# Substitutions in a minibinder against a Diabrotica fatty acid-binding protein

Our target is the liver-like fatty acid-binding protein from Diabrotica.

The target sequence, possibly a single domain: MIPSGSYTVSDKGTFQDYLKAIGYSGDVVIFTLDVIHDGDRFTINEKHGDRVKSTTFTVGEEFDEIIMGKPVPSMASIDNDTLTIKNGDTTKTFTVTPTGLEILYKTQNASGTLIFKKD

The starting binder, our first reference: SKEEVEKELNELYNEAMALLVKYAGKPELAKEFDEKMIKILKRLLKVIDKGNKEIAEEIVNLAAYLAEKMPMSDEAKDLLDEAKEKAEKQ

Folding the sequences together gives this model.
Amino acid sequence: MIPSGSYTVSDKGTFQDYLKAIGYSGDVVIFTLDVIHDGDRFTINEKHGDRVKSTTFTVGEEFDEIIMGKPVPSMASIDNDTLTIKNGDTTKTFTVTPTGLEILYKTQNASGTLIFKKD
Amino acid sequence: SKEEVEKELNELYNEAMALLVKYAGKPELAKEFDEKMIKILKRLLKVIDKGNKEIAEEIVNLAAYLAEKMPMSDEAKDLLDEAKEKAEKQ
Repeated sequence: MIPSGSYTVSDKGTFQDYLKAIGYSGDVVIFTLDVIHDGDRFTINEKHGDRVKSTTFTVGEEFDEIIMGKPVPSMASIDNDTLTIKNGDTTKTFTVTPTGLEILYKTQNASGTLIFKKD
Repeated sequence: SKEEVEKELNELYNEAMALLVKYAGKPELAKEFDEKMIKILKRLLKVIDKGNKEIAEEIVNLAAYLAEKMPMSDEAKDLLDEAKEKAEKQ
């Protein structure tokens, strides 16, 4: 299970290539995730400088995640301590690493990883 | 200044997210919501074409989502329509 805590991007991995493949021309911005959970109920706060996006969900229950300001029908699942969130046709898979987290972003035609260190 | 516009957009984003958390799906709070939404939209219109286009579009999208979940006055609706139009021209 992902430990509750703060995680900051420490290695851009292959995420820049993923962004390019899905049509995003900007650079990867360093950000922080606050992961808070009690059992199957999660709150994930994405902190991009002074802006904060907050998403609260329960594993196995449909929810909306705000992506680019728009609600996207989403579902979370856990398998072997790995959290996967499906946002429409895209998935984000959170895997615990010795130093923090890795997120694998995946679409039909592209994938990329982003690596976080636990603060 | 550039820094002031960026700071205002960041604050507006956070305020729009806070409205979503507090008011979405609670029509009994519509009056309080409407007053706050009008203030956010008026502030947004002052800076919408002067700063980061992506952040401005996200704020407009959040406001449009809230308009689907909450009753809004004609004033708030008109301000939202104006914000949508200006964001599209960017």

None of these binders has been made or tested, so every structure and binding effect is a computed prediction.

1. We begin by changing the binder's Tyr13 to Leu and Tyr65 to His, and its predicted hold on the target is far weaker. In the reference, Tyr13 on helix 1 lies against target Arg51, while Tyr65 on helix 3 hydrogen-bonds to target Asp64 and touches Ile66 and Pro71. The mutant cannot be placed reliably. Smaller side chains may leave those surfaces uncovered, though we cannot say which substitution matters more.

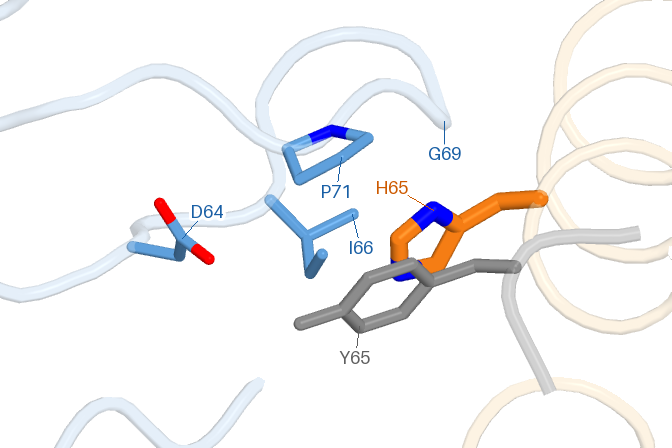
Binder Tyr65 to His, with the old side chain gray, the new one orange, and target Asp64, Ile66, Gly69 and Pro71 blue. Each close-up shows one of several predicted models, with close polar atoms joined by dashes; only those that persist from model to model count as bonds in the text.

2. With Tyr13 to Arg and Asn14 to Tyr in place, the binder is expected to bind much worse. Its Asn14 normally hydrogen-bonds to the backbone of target Asp50 and Val52. No trustworthy pose emerges, but a bulky ring probably cannot reproduce those bonds, and arginine would put a positive charge beside target Arg51.

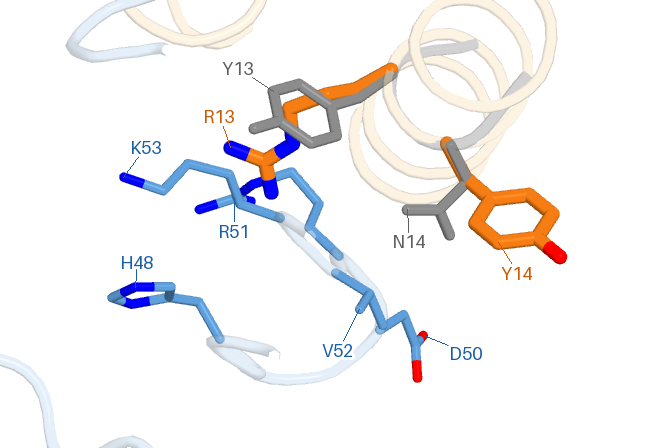
Binder Asn14 to Tyr and Tyr13 to Arg, overlaid on the reference pose near target Asp50, Arg51 and Val52.

3. Under Asn14 to Glu and Ala63 to Val, the modelled interaction is strongly disfavoured. The binder's position becomes uncertain. Its Ala63 has no steady target contact, so suspicion falls on position 14: glutamate lacks the amide that lets asparagine donate hydrogen bonds. Valine could also disturb the binder's own helix.

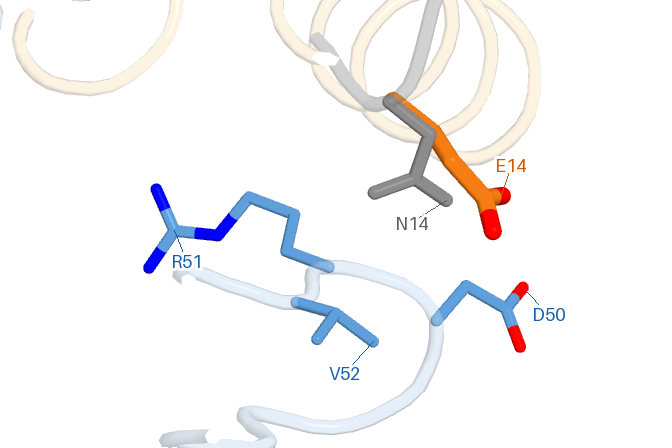
Binder Asn14 to Glu beside target Asp50, Arg51 and Val52.

4. When we introduce Tyr13 to Glu, Asn14 to Ser and Glu54 to Phe, predicted binding declines sharply. Binder Glu54 has no regular partner on the target here, and the mutant finds no convincing pose. Glutamate might attract target Arg51, but any attraction seems too little to offset the other changes, including the lost ring and amide. The starting design remains our reference.

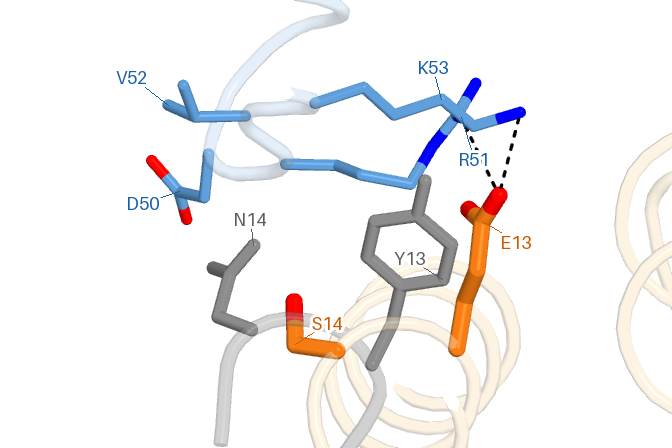
Binder Asn14 to Ser and Tyr13 to Glu, with target Asp50 through Lys53.

5. As I read the prediction, Asn10 to Asp with Met17 to Phe is a gain for binding. At binder position 10, a hydrogen bond to target Arg51 becomes a salt bridge, despite the like charge of target Asp50 nearby. Phenylalanine keeps methionine's contact with target Lys53 and also reaches Ser54 and Ile66, while binder Leu62 lets go of Ile66. Charge pairing, the broader ring or both could explain the gain. This mutant becomes the reference.

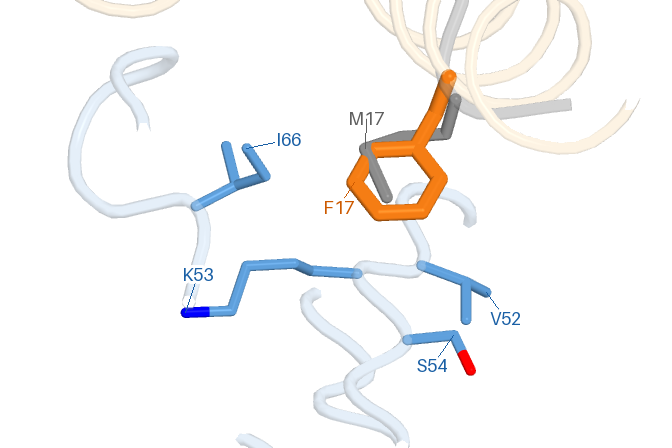
Binder Met17 to Phe among target Val52, Lys53, Ser54 and Ile66.

6. Now, when it comes to Glu58 to Lys and Leu62 to Ile, computed binding gets much worse. Binder Glu58 rests against target Met68, and binder Leu62 shares a backbone-to-backbone hydrogen bond with target Gly69. Without a dependable mutant structure, we can only suggest that the charge reversal, or isoleucine's branching near the backbone, upsets this close approach.

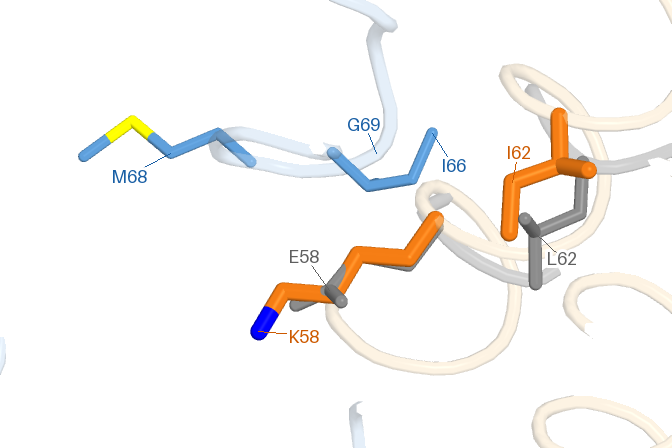
Binder Glu58 to Lys and Leu62 to Ile near target Ile66, Met68 and Gly69.

7. In the mutant carrying Asp10 to Glu and Tyr13 to His, the binder's predicted grip is far weaker. Both reference residues touch target Arg51, and the mutant has no well-defined placement. The negative charge survives, so perhaps glutamate's extra length spoils the salt bridge, or histidine offers the arginine too little surface.

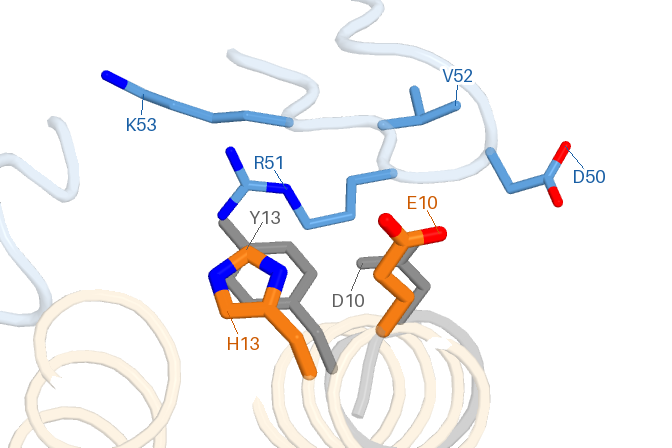
Binder Asp10 to Glu and Tyr13 to His alongside target Asp50 through Lys53.

8. With Ile55 to Val and Lys86 to Ile in place, the binder is expected to bind better. Valine touches target Arg51 as isoleucine does, and binder position 86, on helix 4, has no lasting target contact either way. The contacts do not explain this gain. We carry both substitutions forward.

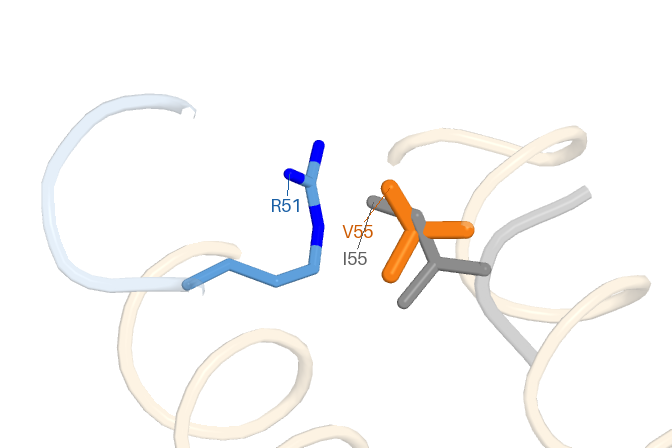
Binder Ile55 to Val next to target Arg51.

9. Under Val55 to Glu and Tyr65 to Leu, the computed interaction is heavily disfavoured. Leucine retains tyrosine's contact with target Pro71, but the new glutamate only grazes target Arg51. That arginine switches its salt bridge from binder Asp10 to Glu58, and binder Leu62 loses its backbone bond to target Gly69. One reading is that a charge at position 55 rearranges the arginine's surroundings, although leucine may contribute.

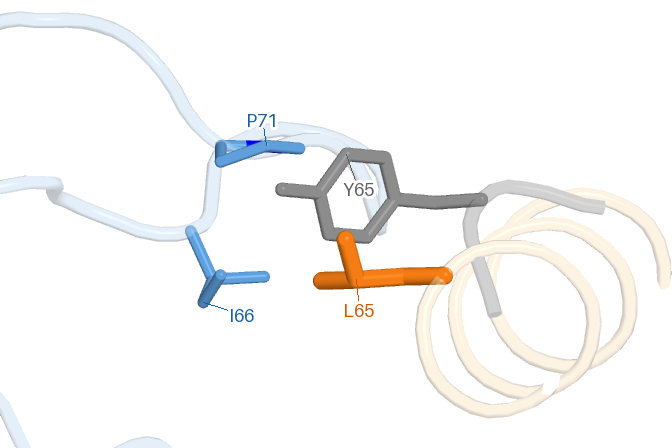
Binder Tyr65 to Leu with target Ile66 and Pro71.

10. When Leu20 to Thr and Asn61 to Glu enter the reference, predicted binding declines. Threonine gives up leucine's contact with target Ile66. Glutamate still lies against target Gly69 and Lys70, but asparagine's hydrogen bond to the backbone of target Met68 is gone, plausibly because a carboxylate cannot donate one. Either loss could matter.

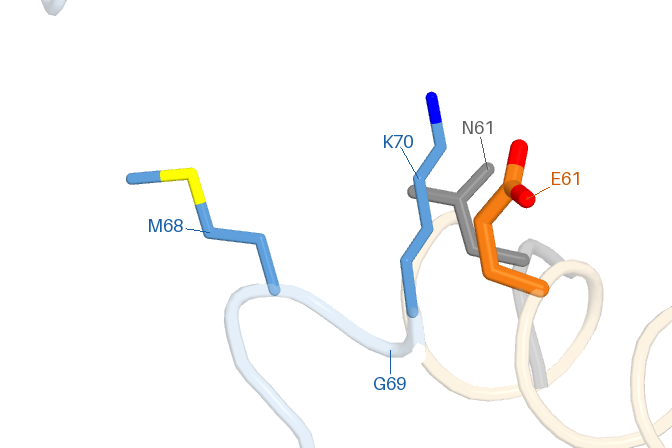
Binder Asn61 to Glu beside target Met68, Gly69 and Lys70.

11. The way I see it, Glu58 to Asp with Asn61 to Lys is a large predicted loss. Both binder positions engage target Met68 in the reference, and the mutant's pose is unresolved. Aspartate may be too short to keep the contact, and lysine too long to mimic asparagine's hydrogen bond.

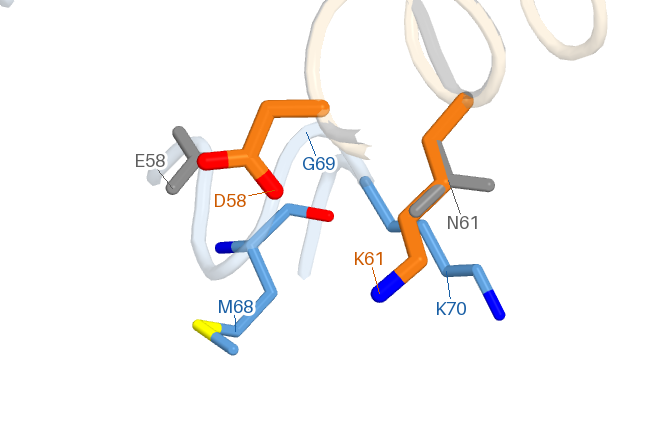
Binder Asn61 to Lys and Glu58 to Asp, overlaid on the reference pose by target Met68, Gly69 and Lys70.

12. Turning to Glu54 to Asn and Ala76 to Ser, modelled binding gets better. In the current reference, binder Glu54 leans on target Tyr24; asparagine keeps that contact and adds a hydrogen bond. Binder position 76 has no steady target contact before or after, so the new bond is the likelier cause, though it is not isolated. Both substitutions join the reference.

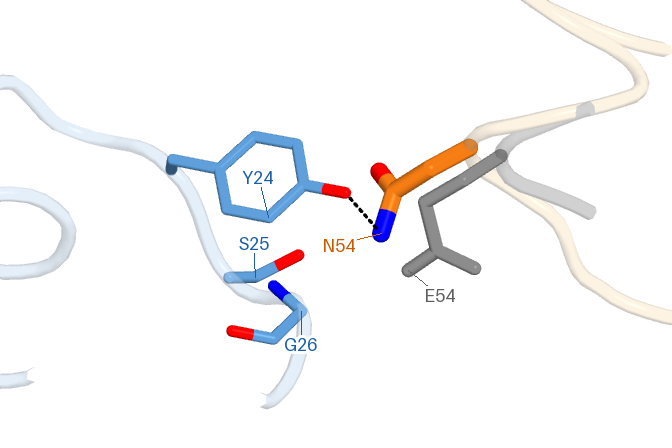
Binder Glu54 to Asn near target Tyr24, Ser25 and Gly26.

13. In the mutant with Asp10 to Ser, Tyr13 to Arg and Glu58 to Gln, the computed hold is much weaker. No reliable complex appears. Serine cannot make the salt bridge to target Arg51, and the incoming arginine may repel that residue. Whether glutamine could preserve the contact with target Met68 stays open.

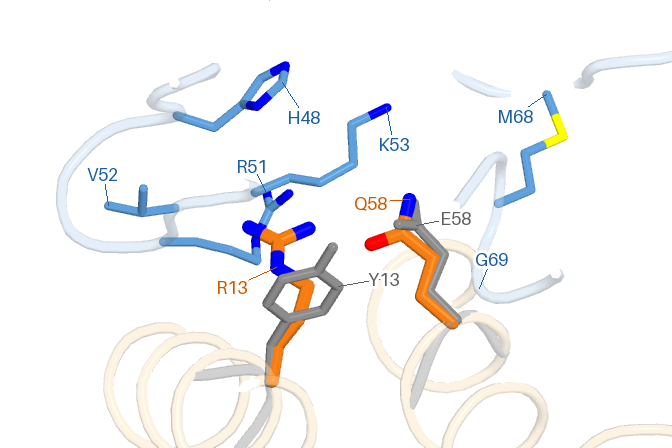
Binder Glu58 to Gln and Tyr13 to Arg, overlaid on the reference pose near target Arg51 and Met68.

14. With Leu20 to Glu and Val55 to Lys in place, we expect far worse binding. Charges replace the binder's hydrophobic contacts with target Ile66 and Arg51, respectively. The mutant's placement is doubtful, but a carboxylate beside isoleucine and a lysine beside arginine both look like poor matches.

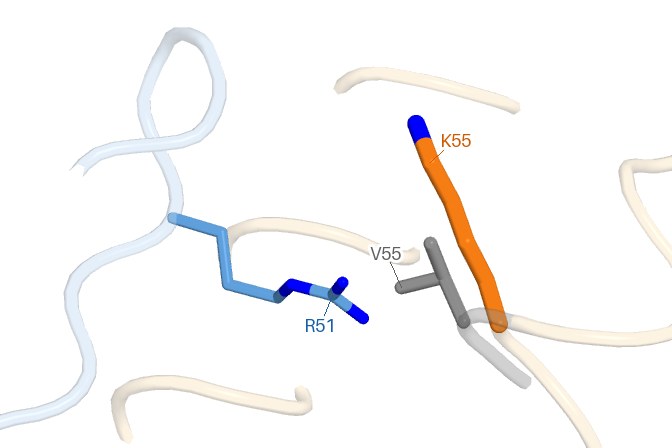
Binder Val55 to Lys next to target Arg51.

15. Under Phe17 to Leu and Asn54 to Thr, interaction is predicted to be disfavoured. Where phenylalanine sits against target Lys53 and Ile66, leucine merely brushes them and Val52, and binder Leu20 also loses Ile66. Threonine touches target Met68 instead of hydrogen-bonding to target Tyr24. Looser packing and the missing bond may both contribute, and the reference stays.

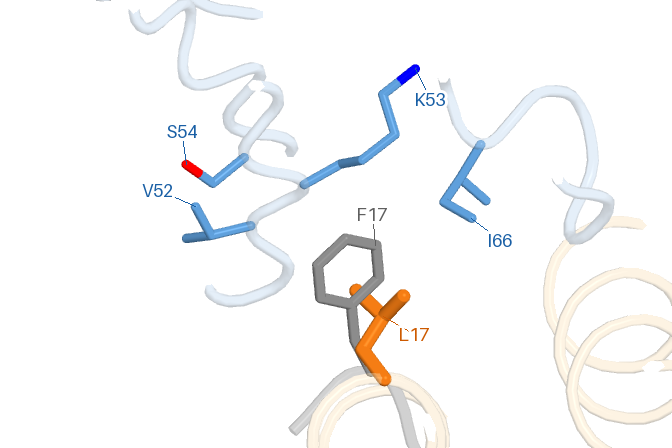
Binder Phe17 to Leu among target Val52, Lys53, Ser54 and Ile66.

16. When we introduce Leu20 to Val, Ala24 to Ile and Glu68 to Arg, predicted binding improves. Binder position 20 loses its contact with target Ile66, while binder Tyr65 regains one. The binder's loop position 24 still has no steady target contact, and its new Arg68 just skims target Pro71. The helices may settle differently, but these contacts single out no substitution. All three go forward.

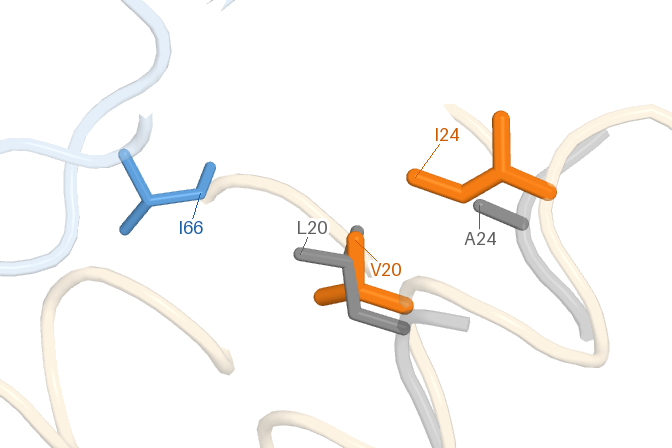
Binder Leu20 to Val and Ala24 to Ile with target Ile66.

17. By my reading, Tyr13 to Leu with Leu62 to Val is a major loss for modelled binding. The reference residues meet target Arg51 and Gly69, respectively, and the mutant yields no credible pose. As in earlier mutants, removing the ring at 13 or branching close to the backbone at 62 could be responsible.

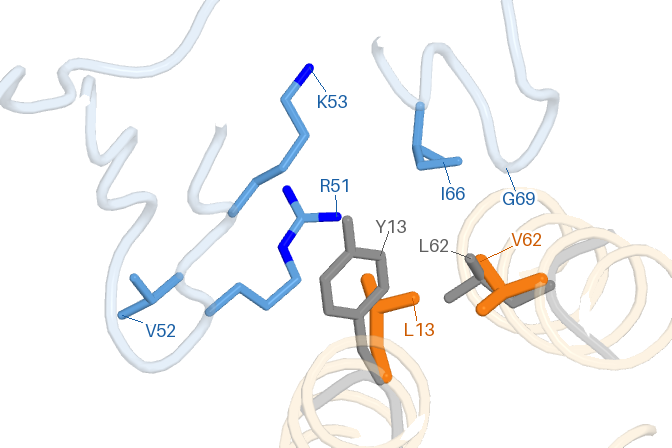
Binder Leu62 to Val and Tyr13 to Leu near target Arg51, Ile66 and Gly69.

18. Now, for Phe17 to Ile and Val55 to Lys, computed binding gets far worse. Binder Phe17 spans target Lys53, Ser54 and Ile66, which isoleucine may cover poorly, and lysine again brings positive charge toward target Arg51. With the pose uncertain, both explanations are inferences. We keep neither substitution.

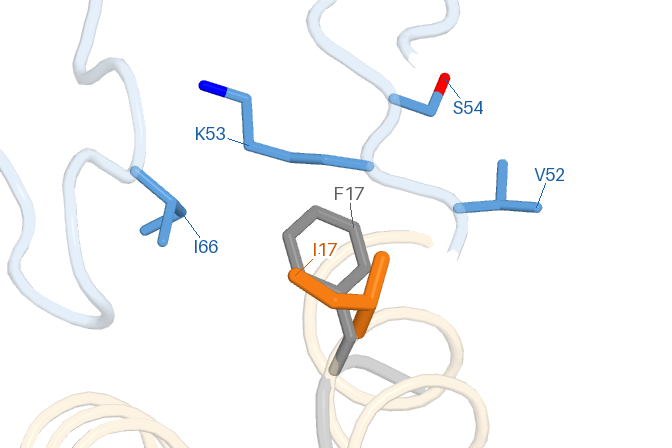
Binder Phe17 to Ile beside target Val52, Lys53, Ser54 and Ile66.

The best design overall is mutant 16, with a confidently modelled interface and far better predicted binding than the start: SKEEVEKELDELYNEAFALVVKYIGKPELAKEFDEKMIKILKRLLKVIDKGNKNVAEEIVNLAAYLARKMPMSDESKDLLDEAKEIAEKQ

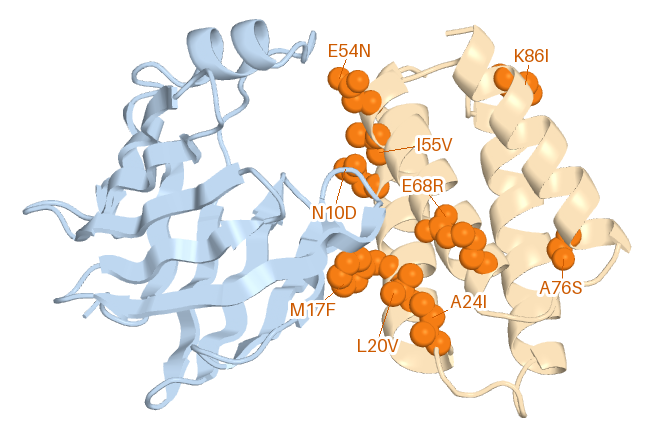
The final complex, with the target pale blue, the binder pale orange and side chains that differ from the start as orange spheres.

So what does this target want? Around its Arg51, the predictions favour a binder with a short acid at 10, tyrosine at 13 and a small hydrophobic valine at 55. They favour aromatic rings against its strands, with binder Phe17 covering target Lys53, Ser54 and Ile66, and binder Tyr65 covering target Ile66 and Pro71.

They also favour short amides for hydrogen bonding: binder Asn14 to the backbone of target Asp50 and Val52, Asn61 to the backbone of target Met68, and Asn54 to target Tyr24. Binder Glu58 and Leu62 complete the fit against the target's Met68 and Gly69 loop.

On the binder, the predictions argue against either charge at 13 or 55, smaller side chains replacing the rings, loss of those amides, and isoleucine or valine at 62. Because every mutant combines substitutions, these preferences are inferred from the overall pattern, and they are best supported where several different mutants agree.